# Editing a nanobody against a PD-(D/E)XK endonuclease-like protein

The target is a PD-(D/E)XK endonuclease-like domain-containing protein from Nitrososphaerota, possibly a single domain of it: MIKINRENDITLLSASVTDFADSLGYCEYKIPLSIQGVKPKPSQSLIQGTKAHHEEERYEQEYVELEPISIEQIKDKEEDIEFARENIHSTLMVPFEFRSENVLVSLSGRIDKIMRINETLIVQDDKFAGKPQIYDLKTQPYPSQLLQVLAYLNSSYAAKRHANHEDYFEMPHTKKKWQIRICDRKTREPYKIFSGFQDAFSLHYLHTSLEKFTTISLGITNPEHHNSINKCNACNLKSLCDQRL

The starting nanobody, numbered sequentially along its chain, is: QVQLVESGGGSVQAGGSLRLSCAASGKFDSIKILGWFRQAPGKEREGVAALFKLFLSGYYADSVKGRFTVSLDNAKNTVYLQMNSLKPEDTALYYCAALRRNSPNPFSEGEYDYWGQGTQVTVSA

Co-folded model of the target and the binder:
Amino acid sequence: MIKINRENDITLLSASVTDFADSLGYCEYKIPLSIQGVKPKPSQSLIQGTKAHHEEERYEQEYVELEPISIEQIKDKEEDIEFARENIHSTLMVPFEFRSENVLVSLSGRIDKIMRINETLIVQDDKFAGKPQIYDLKTQPYPSQLLQVLAYLNSSYAAKRHANHEDYFEMPHTKKKWQIRICDRKTREPYKIFSGFQDAFSLHYLHTSLEKFTTISLGITNPEHHNSINKCNACNLKSLCDQRL
Amino acid sequence: QVQLVESGGGSVQAGGSLRLSCAASGKFDSIKILGWFRQAPGKEREGVAALFKLFLSGYYADSVKGRFTVSLDNAKNTVYLQMNSLKPEDTALYYCAALRRNSPNPFSEGEYDYWGQGTQVTVSA
């Protein structure tokens, strides 16, 4: 849920990485709904995911929380892993200034896997699809999937949370790579893998998306409609959206 | 693991300009936020400006907004504080500080991991 706190000279905009990624990568009208506290029911999304709607498997709006694929499977398929961490809490913070207002955006999330291989930092996110074949012709991930891993990849705070303490570690600043594995939901095996190095284009995409997320959340600009009937029909908020096509 | 050395302080008349430098050595890539703090005689140390390295984004105290600019030269691992339209109230010992993680309050001095020794700025009427 997107939260706005105005104290003293600072506006703190707090959200999850998925609130950010799902709005800017799928439908910007999710921003006002999230501010109002509107959420899809997790059990409803899981139940309907097996019914297969009128397009490919619920265009990444339907998340199934499954255990990450083990480190040993990764080692068998890639170069030597220098370290790996799973289920890591992350925070990305970015300042903006609008109309002389100081704004600090804070995105919190959980990274499935962080690895370092040959001095390259890799952030991996696994997506469990009921019909992974919808990715057969895709050469890149959906925008929401990409924005999610880019936000993770650029988070400087990473911790493994325990009941009584947190184990911190630094995110290395060497070469940075994101990896998204499309996994078959039933077999839990990787079906297709997207990856890319962080470069000037990915940083620009992340920054401009964060800026737009911020201005819409603060009411400075209006959401833009994607004008896709297929996206509306697959949207996990379709029954609650007054902008639905 | 990071050493910070400030330079560029000095005396200037009101309305003048100075540029402070903070040269970083060591594990600079681990730094997420570079802060500038100042302490006037008899006052508490206060945050002045902060640079978030990710997008080279500057964050400023209201008292210096529009007059001060923070920037980074990645090739030299050096952060700068350009101070324009200086006022006698800007007279203080200026410190550079570095933080290895993001913070919801970049002016919270207690969170900073590394500090420089400071450089004096004196602005005469």
């Amino acid at each position: 849920m997107i939260k706005i706190n105005r104290e003293n000279d600072i506006t703190l905009l707090s959200a999850s990485v998925t609130d950010f990624a799902d709005s800017l990568g799928y439908c910007e009208y999710k921003i006002p709904l999230s501010i109002q506290g509107v959420k899809p029911k997790p059990s409803q999304s899981l139940i309907q995911g097996t019914k297969a709607h009128h397009e490919e498997e619920r265009y990444e709006q339907e998340y199934v929380e499954l255990e990450p694929i083990s480190i040993e499977q990764i080692k068998d398929k890639e170069e030597d892993i220098e370290f790996a961490r799973e289920n890591i809490h992350s925070t990305l913070m970015v300042p903006f200034e609008f109309r002389s207002e100081n704004v600090l955006v804070s995105l919190s999330g959980r990274i499935d896997k962080i690895m370092r291989i040959n001095e390259t930092l890799i952030v991996q996110d696994d997506k469990f699809a009921g019909k992974p074949q919808i990715y057969d012709l895709k050469t890149q991930p959906y925008p929401s999937q990409l924005l999610q891993v880019l936000a993770y990849l650029n988070s400087s705070y990473a911790a493994k949370r325990h009941a009584n303490h947190e184990d911190y570690f630094e995110m290395p600043h060497t070469k940075k790579k994101w990896q998204i594995r499309i996994c078959d939901r039933k077999t839990r095996e990787p079906y297709k893998i997207f990856s890319g190095f962080q470069d000037a284009f990915s940083l620009h995409y992340l920054h401009t998306s964060l800026e737009k997320f911020t201005t819409i959340s603060l009411g400075i600009t209006n959401p833009e409609h994607h004008n896709s009937i297929n996206k509306c029909n697959a949207c996990n908020l379709k029954s609650l959206c007054d902008q639905r096509l | 693991q990071v050493q910070l050395v400030e330079s560029g302080g000095g005396s200037v008349q009101a309305g003048g300009s100075l540029r402070l430098s903070c040269a970083a050595s060591g594990k600079f890539d681990s730094i997420k936020i570079l802060g500038w703090f100042r302490q006037a005689p008899g006052k508490e140390r206060e945050g002045v400006a902060a640079l978030f390295k990710l997008f080279l984004s500057g964050y400023y105290a209201d008292s210096v907004k529009g007059r001060f600019t923070v920037s980074l030269d990645n090739a030299k691992n050096t952060v700068y504080l350009q101070m324009n339209s200086l006022k006698p109230e800007d007279t203080a010992l200026y410190y550079c500080a570095a933080l290895r993680r993001n913070s919801p309050n970049p002016f919270s001095e207690g969170e900073y991991d590394y500090w420089g020794q400071g450089t004096q700025v004196t602005v005469s009427a």

All structures and binding outcomes here come from computer prediction, and none has been measured experimentally.

1. What do S57R and Y59F do in the binder's CDR2? The model cannot place the starting nanobody reliably, so neither old residue has assignable contacts. The design is a far better predicted binder and becomes the parent sequence. R57 rests on target P95 and F96, and F59 on target I10, P95 and N102 through L104. Covering this largely nonpolar patch probably anchors the binder, though the two edits cannot be judged separately.

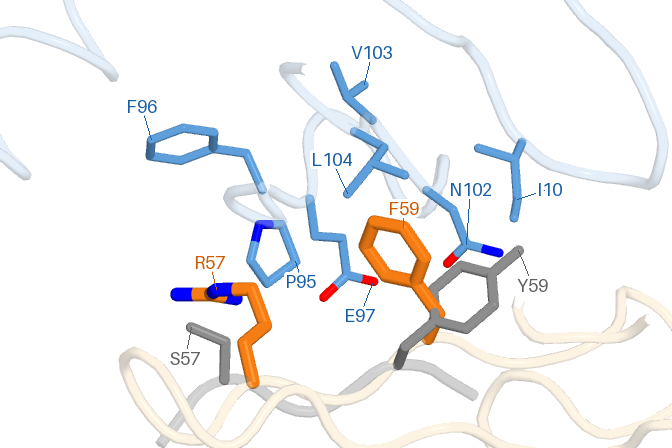
Y59F and S57R near target I10, P95, F96 and L104, with old side chains gray, new ones orange and target residues blue. Throughout, dashed lines are the polar contacts of just the one model drawn; a bond that most other predictions lack is treated as absent in the text.

2. How does the binder respond to F52W in CDR2 and R101W in CDR3? F52 lies against target P95 and L104, and R101 against target Y168. Predicted binding is about unchanged, and the parent sequence stays. W52 keeps both partners, suggesting room for a larger ring, while W101 meets target R161 instead. Binder R57 loses target F96, and binder N102 loses a hydrogen bond to target S156.

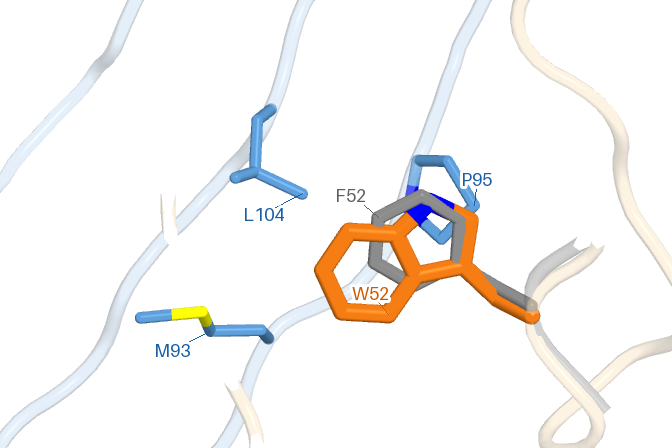
F52W beside target M93, P95 and L104.

3. What happens with F55L, R57K, F59D and N102R together? In CDR2, F55 touches target V94, L203 and H207, while R57 and F59 cover the patch around target P95. Binder N102, in CDR3, hydrogen-bonds to target T91 and S156. The design is far less likely to bind, by the model, and is dropped. No reliable pose remains. A charged aspartate on a nonpolar patch is one plausible cause, but any of the four edits could contribute.

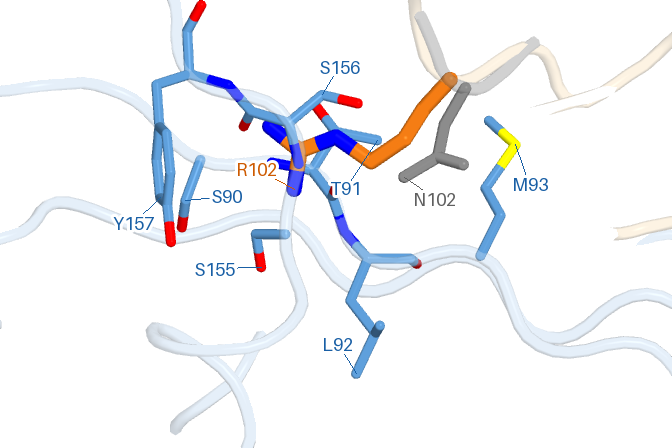
N102R, with the variant laid onto the earlier design's pose, near target T91, M93 and S156.

4. What about F55N and R57H? F55 sits against target V94, L203 and H207, and R57 against target P95 and F96. The pair is predicted to impair binding severely and is discarded. The model finds no dependable placement. Asparagine lacks phenylalanine's broad nonpolar face and histidine lacks arginine's reach, so either could leave a gap.

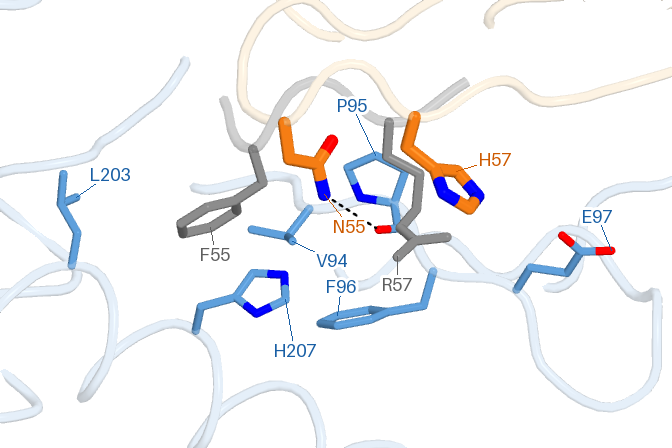
F55N and R57H near target V94, P95, F96, L203 and H207.

5. How do N102D and S103T in CDR3 affect the binder? Its N102 hydrogen-bonds to target S156 and the T91 backbone, and touches M93; its S103 only grazes target M93 and L104. This design is predicted to bind more tightly and becomes the parent sequence. D102 now hydrogen-bonds to the target's M93 backbone and keeps a backbone bond to S156, while F55 gains target L206. T103 still makes little contact. Aspartate is a good acceptor for a backbone NH, which may explain the gain, although neither edit is tested alone.

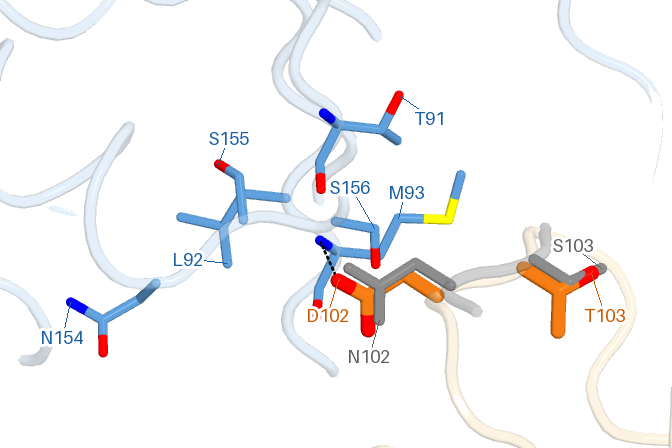
N102D and S103T near target T91, M93 and S156.

6. What follows from S30A, F52I, F59I and P104L? S30, in CDR1, brushes target E170. F52 and F59 both lie on target P95 and L104, and binder P104, in CDR3, rests on target L12 and M93. The result is a much poorer predicted binder and is set aside. Its pose is too uncertain to read. Branched isoleucines may fit badly where flat rings sat, or losing proline may loosen CDR3.

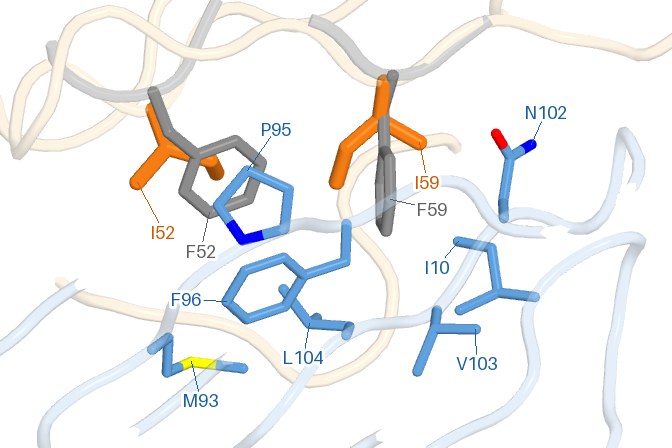
F52I and F59I near target I10, M93, P95 and L104.

7. What is the effect of P104F and F107Y in CDR3? Binder P104 contacts target L12 and M93, and F107 only skims target N102. The design is predicted to bind much more weakly, so the parent sequence stands. F104 keeps the same partners, and Y107 hydrogen-bonds to target N102. Binder D102, however, trades its bond to the target's M93 backbone for another to S156. Proline's rigidity may have held the loop in a favorable shape.

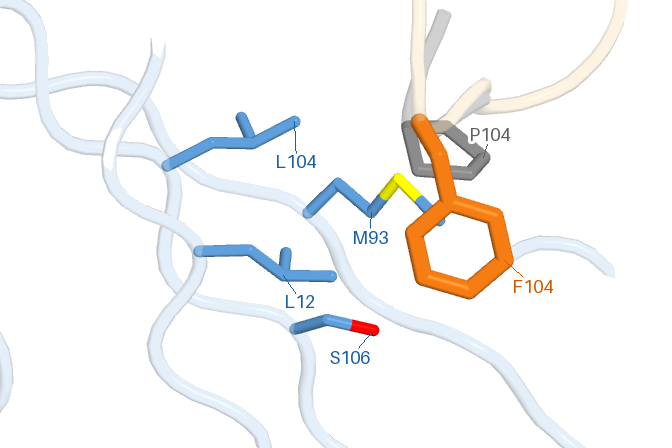
P104F beside target L12, M93 and L104.

8. How does the binder fare with F52L and F55V? F52 covers target P95 and L104, and F55 meets target V94, L203, L206 and H207. By the model, binding becomes far less likely, and neither edit is kept. The nanobody has no trustworthy pose. Both replacements are nonpolar, which suggests that size or ring shape also matters at one or both positions.

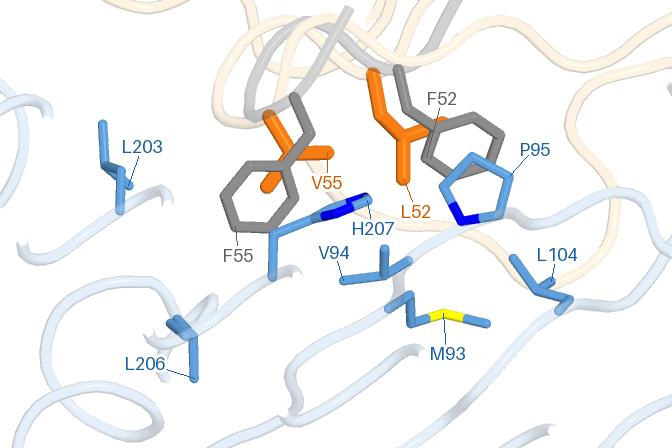
F52L and F55V near target V94, P95, L104, L203 and H207.

9. What do L54T in CDR2 and T103V in CDR3 bring? L54 leans on target N154, and T103 has only glancing contact with target M93 and L104. The edits are predicted to impair binding greatly and are dropped. Both new residues keep the old partners. Elsewhere, binder R101 loses target H165 and P106 loses target I10, while framework K65 gains a hydrogen bond to target N102. CDR3 may sit less well, but the contacts at the edited sites do not explain the result.

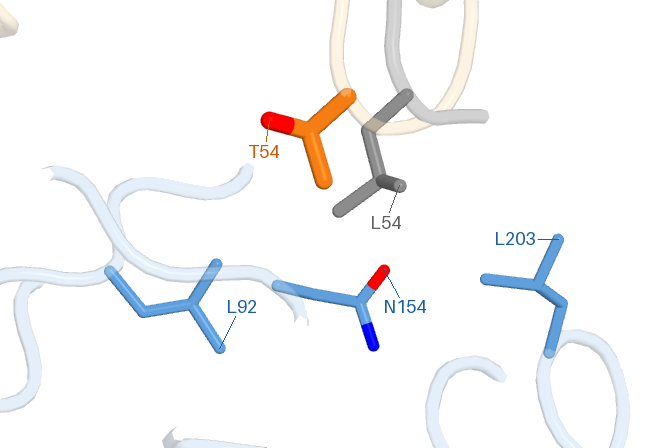
L54T beside target L92, N154 and L203.

10. And L54W with F107L? L54 touches target N154, while F107 hardly reaches target N102. The design is a better predicted binder and takes over as the parent sequence. W54 reaches target H173, and L107 settles against target I10. Binder D102 adds contact with target S156, F55 exchanges target L203 and L206 for P95, and R101 loses a hydrogen bond to target H165. The new nonpolar contact at I10 may help, though the credit cannot be divided.

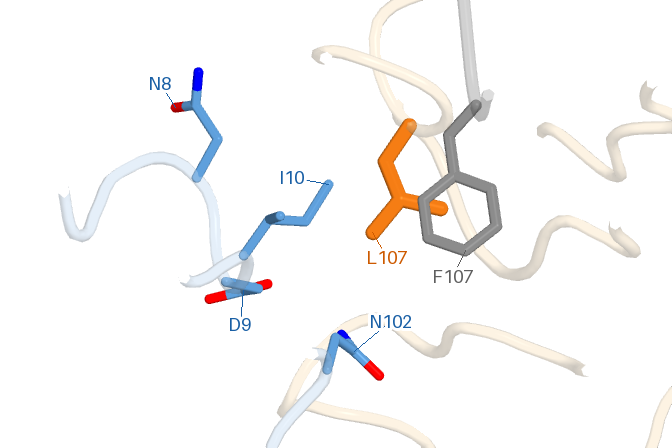
F107L near target D9, I10 and N102.

11. What comes of L34M, W54L, F59L and D113Q? L34 in CDR1 and D113 in CDR3 have no lasting target contact. W54 touches target H173, and F59 spans target I10, P95 and N102 through L104. These edits are predicted to improve binding, and all four enter the parent sequence. The pose shifts: L54 returns to target N154, and L59 holds target I10, P95 and N102. M34 and Q113 still have no steady partners. Binder K32 gains a hydrogen bond to the target's S155 backbone, F52 gains target M93, and F55 regains target L203. The smaller side chains at 54 and 59 may let the whole face seat better.

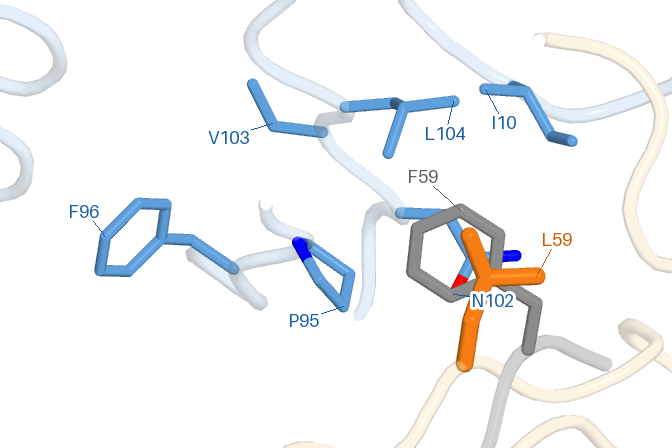
F59L near target I10, P95, N102 and L104.

12. Where do F55Y and L59F lead? F55 lies among target V94, L203, L206 and H207, and L59 on target I10, P95 and N102. The design is a far poorer predicted binder and is not kept. Y55 hydrogen-bonds to the target's L203 and H207 backbone but loses L206. F59 misses target P95, R57 loses its hydrogen bond there, and binder K32 approaches the like-charged target K176. Since F59 is tolerated in earlier designs, the added hydroxyl at 55 is the likelier cause, perhaps by displacing CDR2.

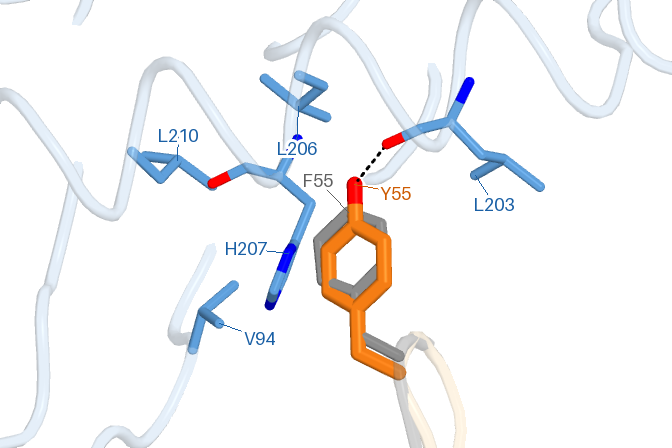
F55Y among target V94, L203, L206, H207 and L210.

13. What do F52M and L59Q change? F52 rests on target M93, P95 and L104, and L59 on target I10, P95 and N102. The model makes this design much less likely to bind, and the parent sequence is retained. The pose moves, with M52 on target V94 and P95 and Q59 only brushing target E97 and N102. Binder K32 and Y60 lose hydrogen bonds. Polar glutamine probably suits the patch poorly, and flexible methionine may not replace the ring.

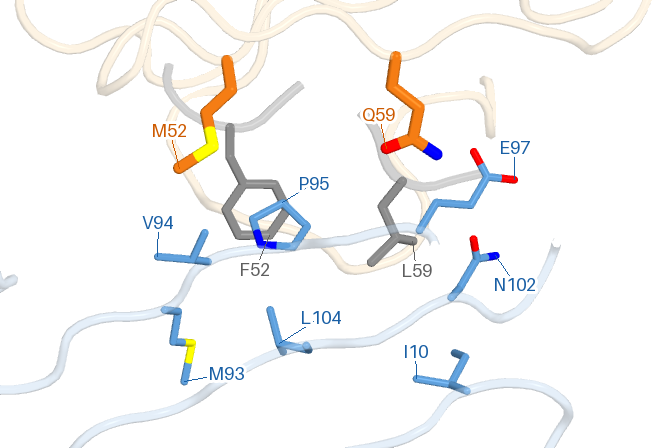
F52M and L59Q near target I10, M93, P95, E97 and N102.

14. How do L59Y and D102N play out? L59 contacts target I10, P95 and N102, and binder D102 hydrogen-bonds to the target's M93 backbone. Restoring these starting residues is predicted to weaken binding, so both edits are dropped. Y59 loses target I10, and binder N102 switches back to the target's T91 backbone. Binder P104 and P106 lose target L12 and I10. This fits the gains in designs 1 and 5, without isolating either position.

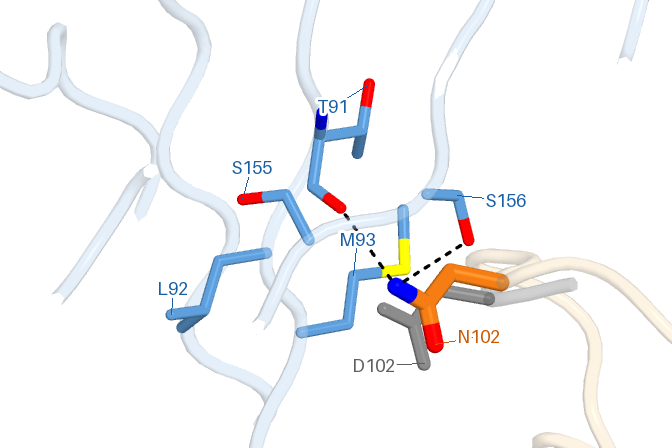
D102N near target T91, M93 and S156.

15. What results from L59R and P106V? L59 sits on target I10, P95 and N102, and P106, in CDR3, also touches I10. The design is predicted to bind far more weakly and is discarded. R59 hydrogen-bonds to the backbone of target F96 and V103, but neither new residue holds I10. Framework Y60, D62 and K65 also lose contacts. The new bonds apparently do not make up for these losses.

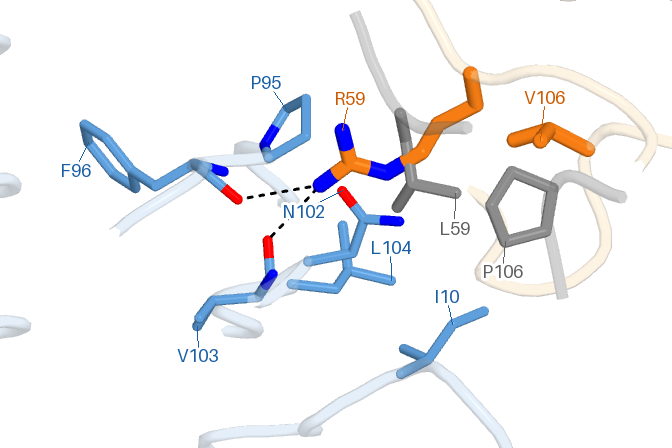
L59R and P106V near target I10, P95, F96 and V103.

Design 11 is the best overall, a far better predicted binder than the start, with a confidently modelled interface. It carries L34M, S57R, Y59L, N102D, S103T, F107L and D113Q: QVQLVESGGGSVQAGGSLRLSCAASGKFDSIKIMGWFRQAPGKEREGVAALFKLFLRGLYADSVKGRFTVSLDNAKNTVYLQMNSLKPEDTALYYCAALRRDTPNPLSEGEYQYWGQGTQVTVSA

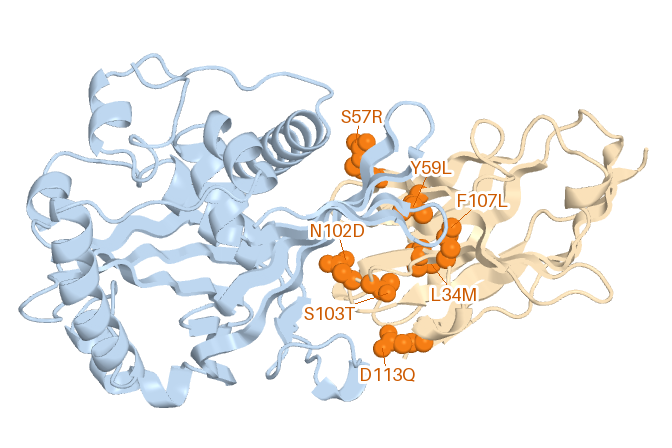
The whole final complex, with the target pale blue, the binder pale orange and side chains that differ from the start as orange spheres.

The predictions favor a binder that covers the target's nonpolar strand surface around I10, M93, P95 and L104. CDR2 does much of this, with an aromatic ring at 52, leucine or phenylalanine at 59, and arginine at 57 lying along target P95 and F96. Phenylalanine at 55 fits between target V94 and the helix bearing L203, L206 and H207.

In CDR3, they favor aspartate at 102 to bond with the target's M93 backbone, and prolines at 104 and 106 against target L12 and I10. Polar contacts complete the modelled interface: binder R100 forms a salt bridge with target E170, and K32, Y60 and K65 hydrogen-bond to target S155, N102 and S100.

The predictions disfavor designs with polar or charged residues at 59, non-aromatic residues at 52, any tested replacement of F55, or the loss of either proline. Since the edits come in groups, these are patterns and not isolated effects. In designs 7, 12 and 15, new hydrogen bonds accompany much weaker predicted binding, so they are a poor trade for disturbing the existing fit.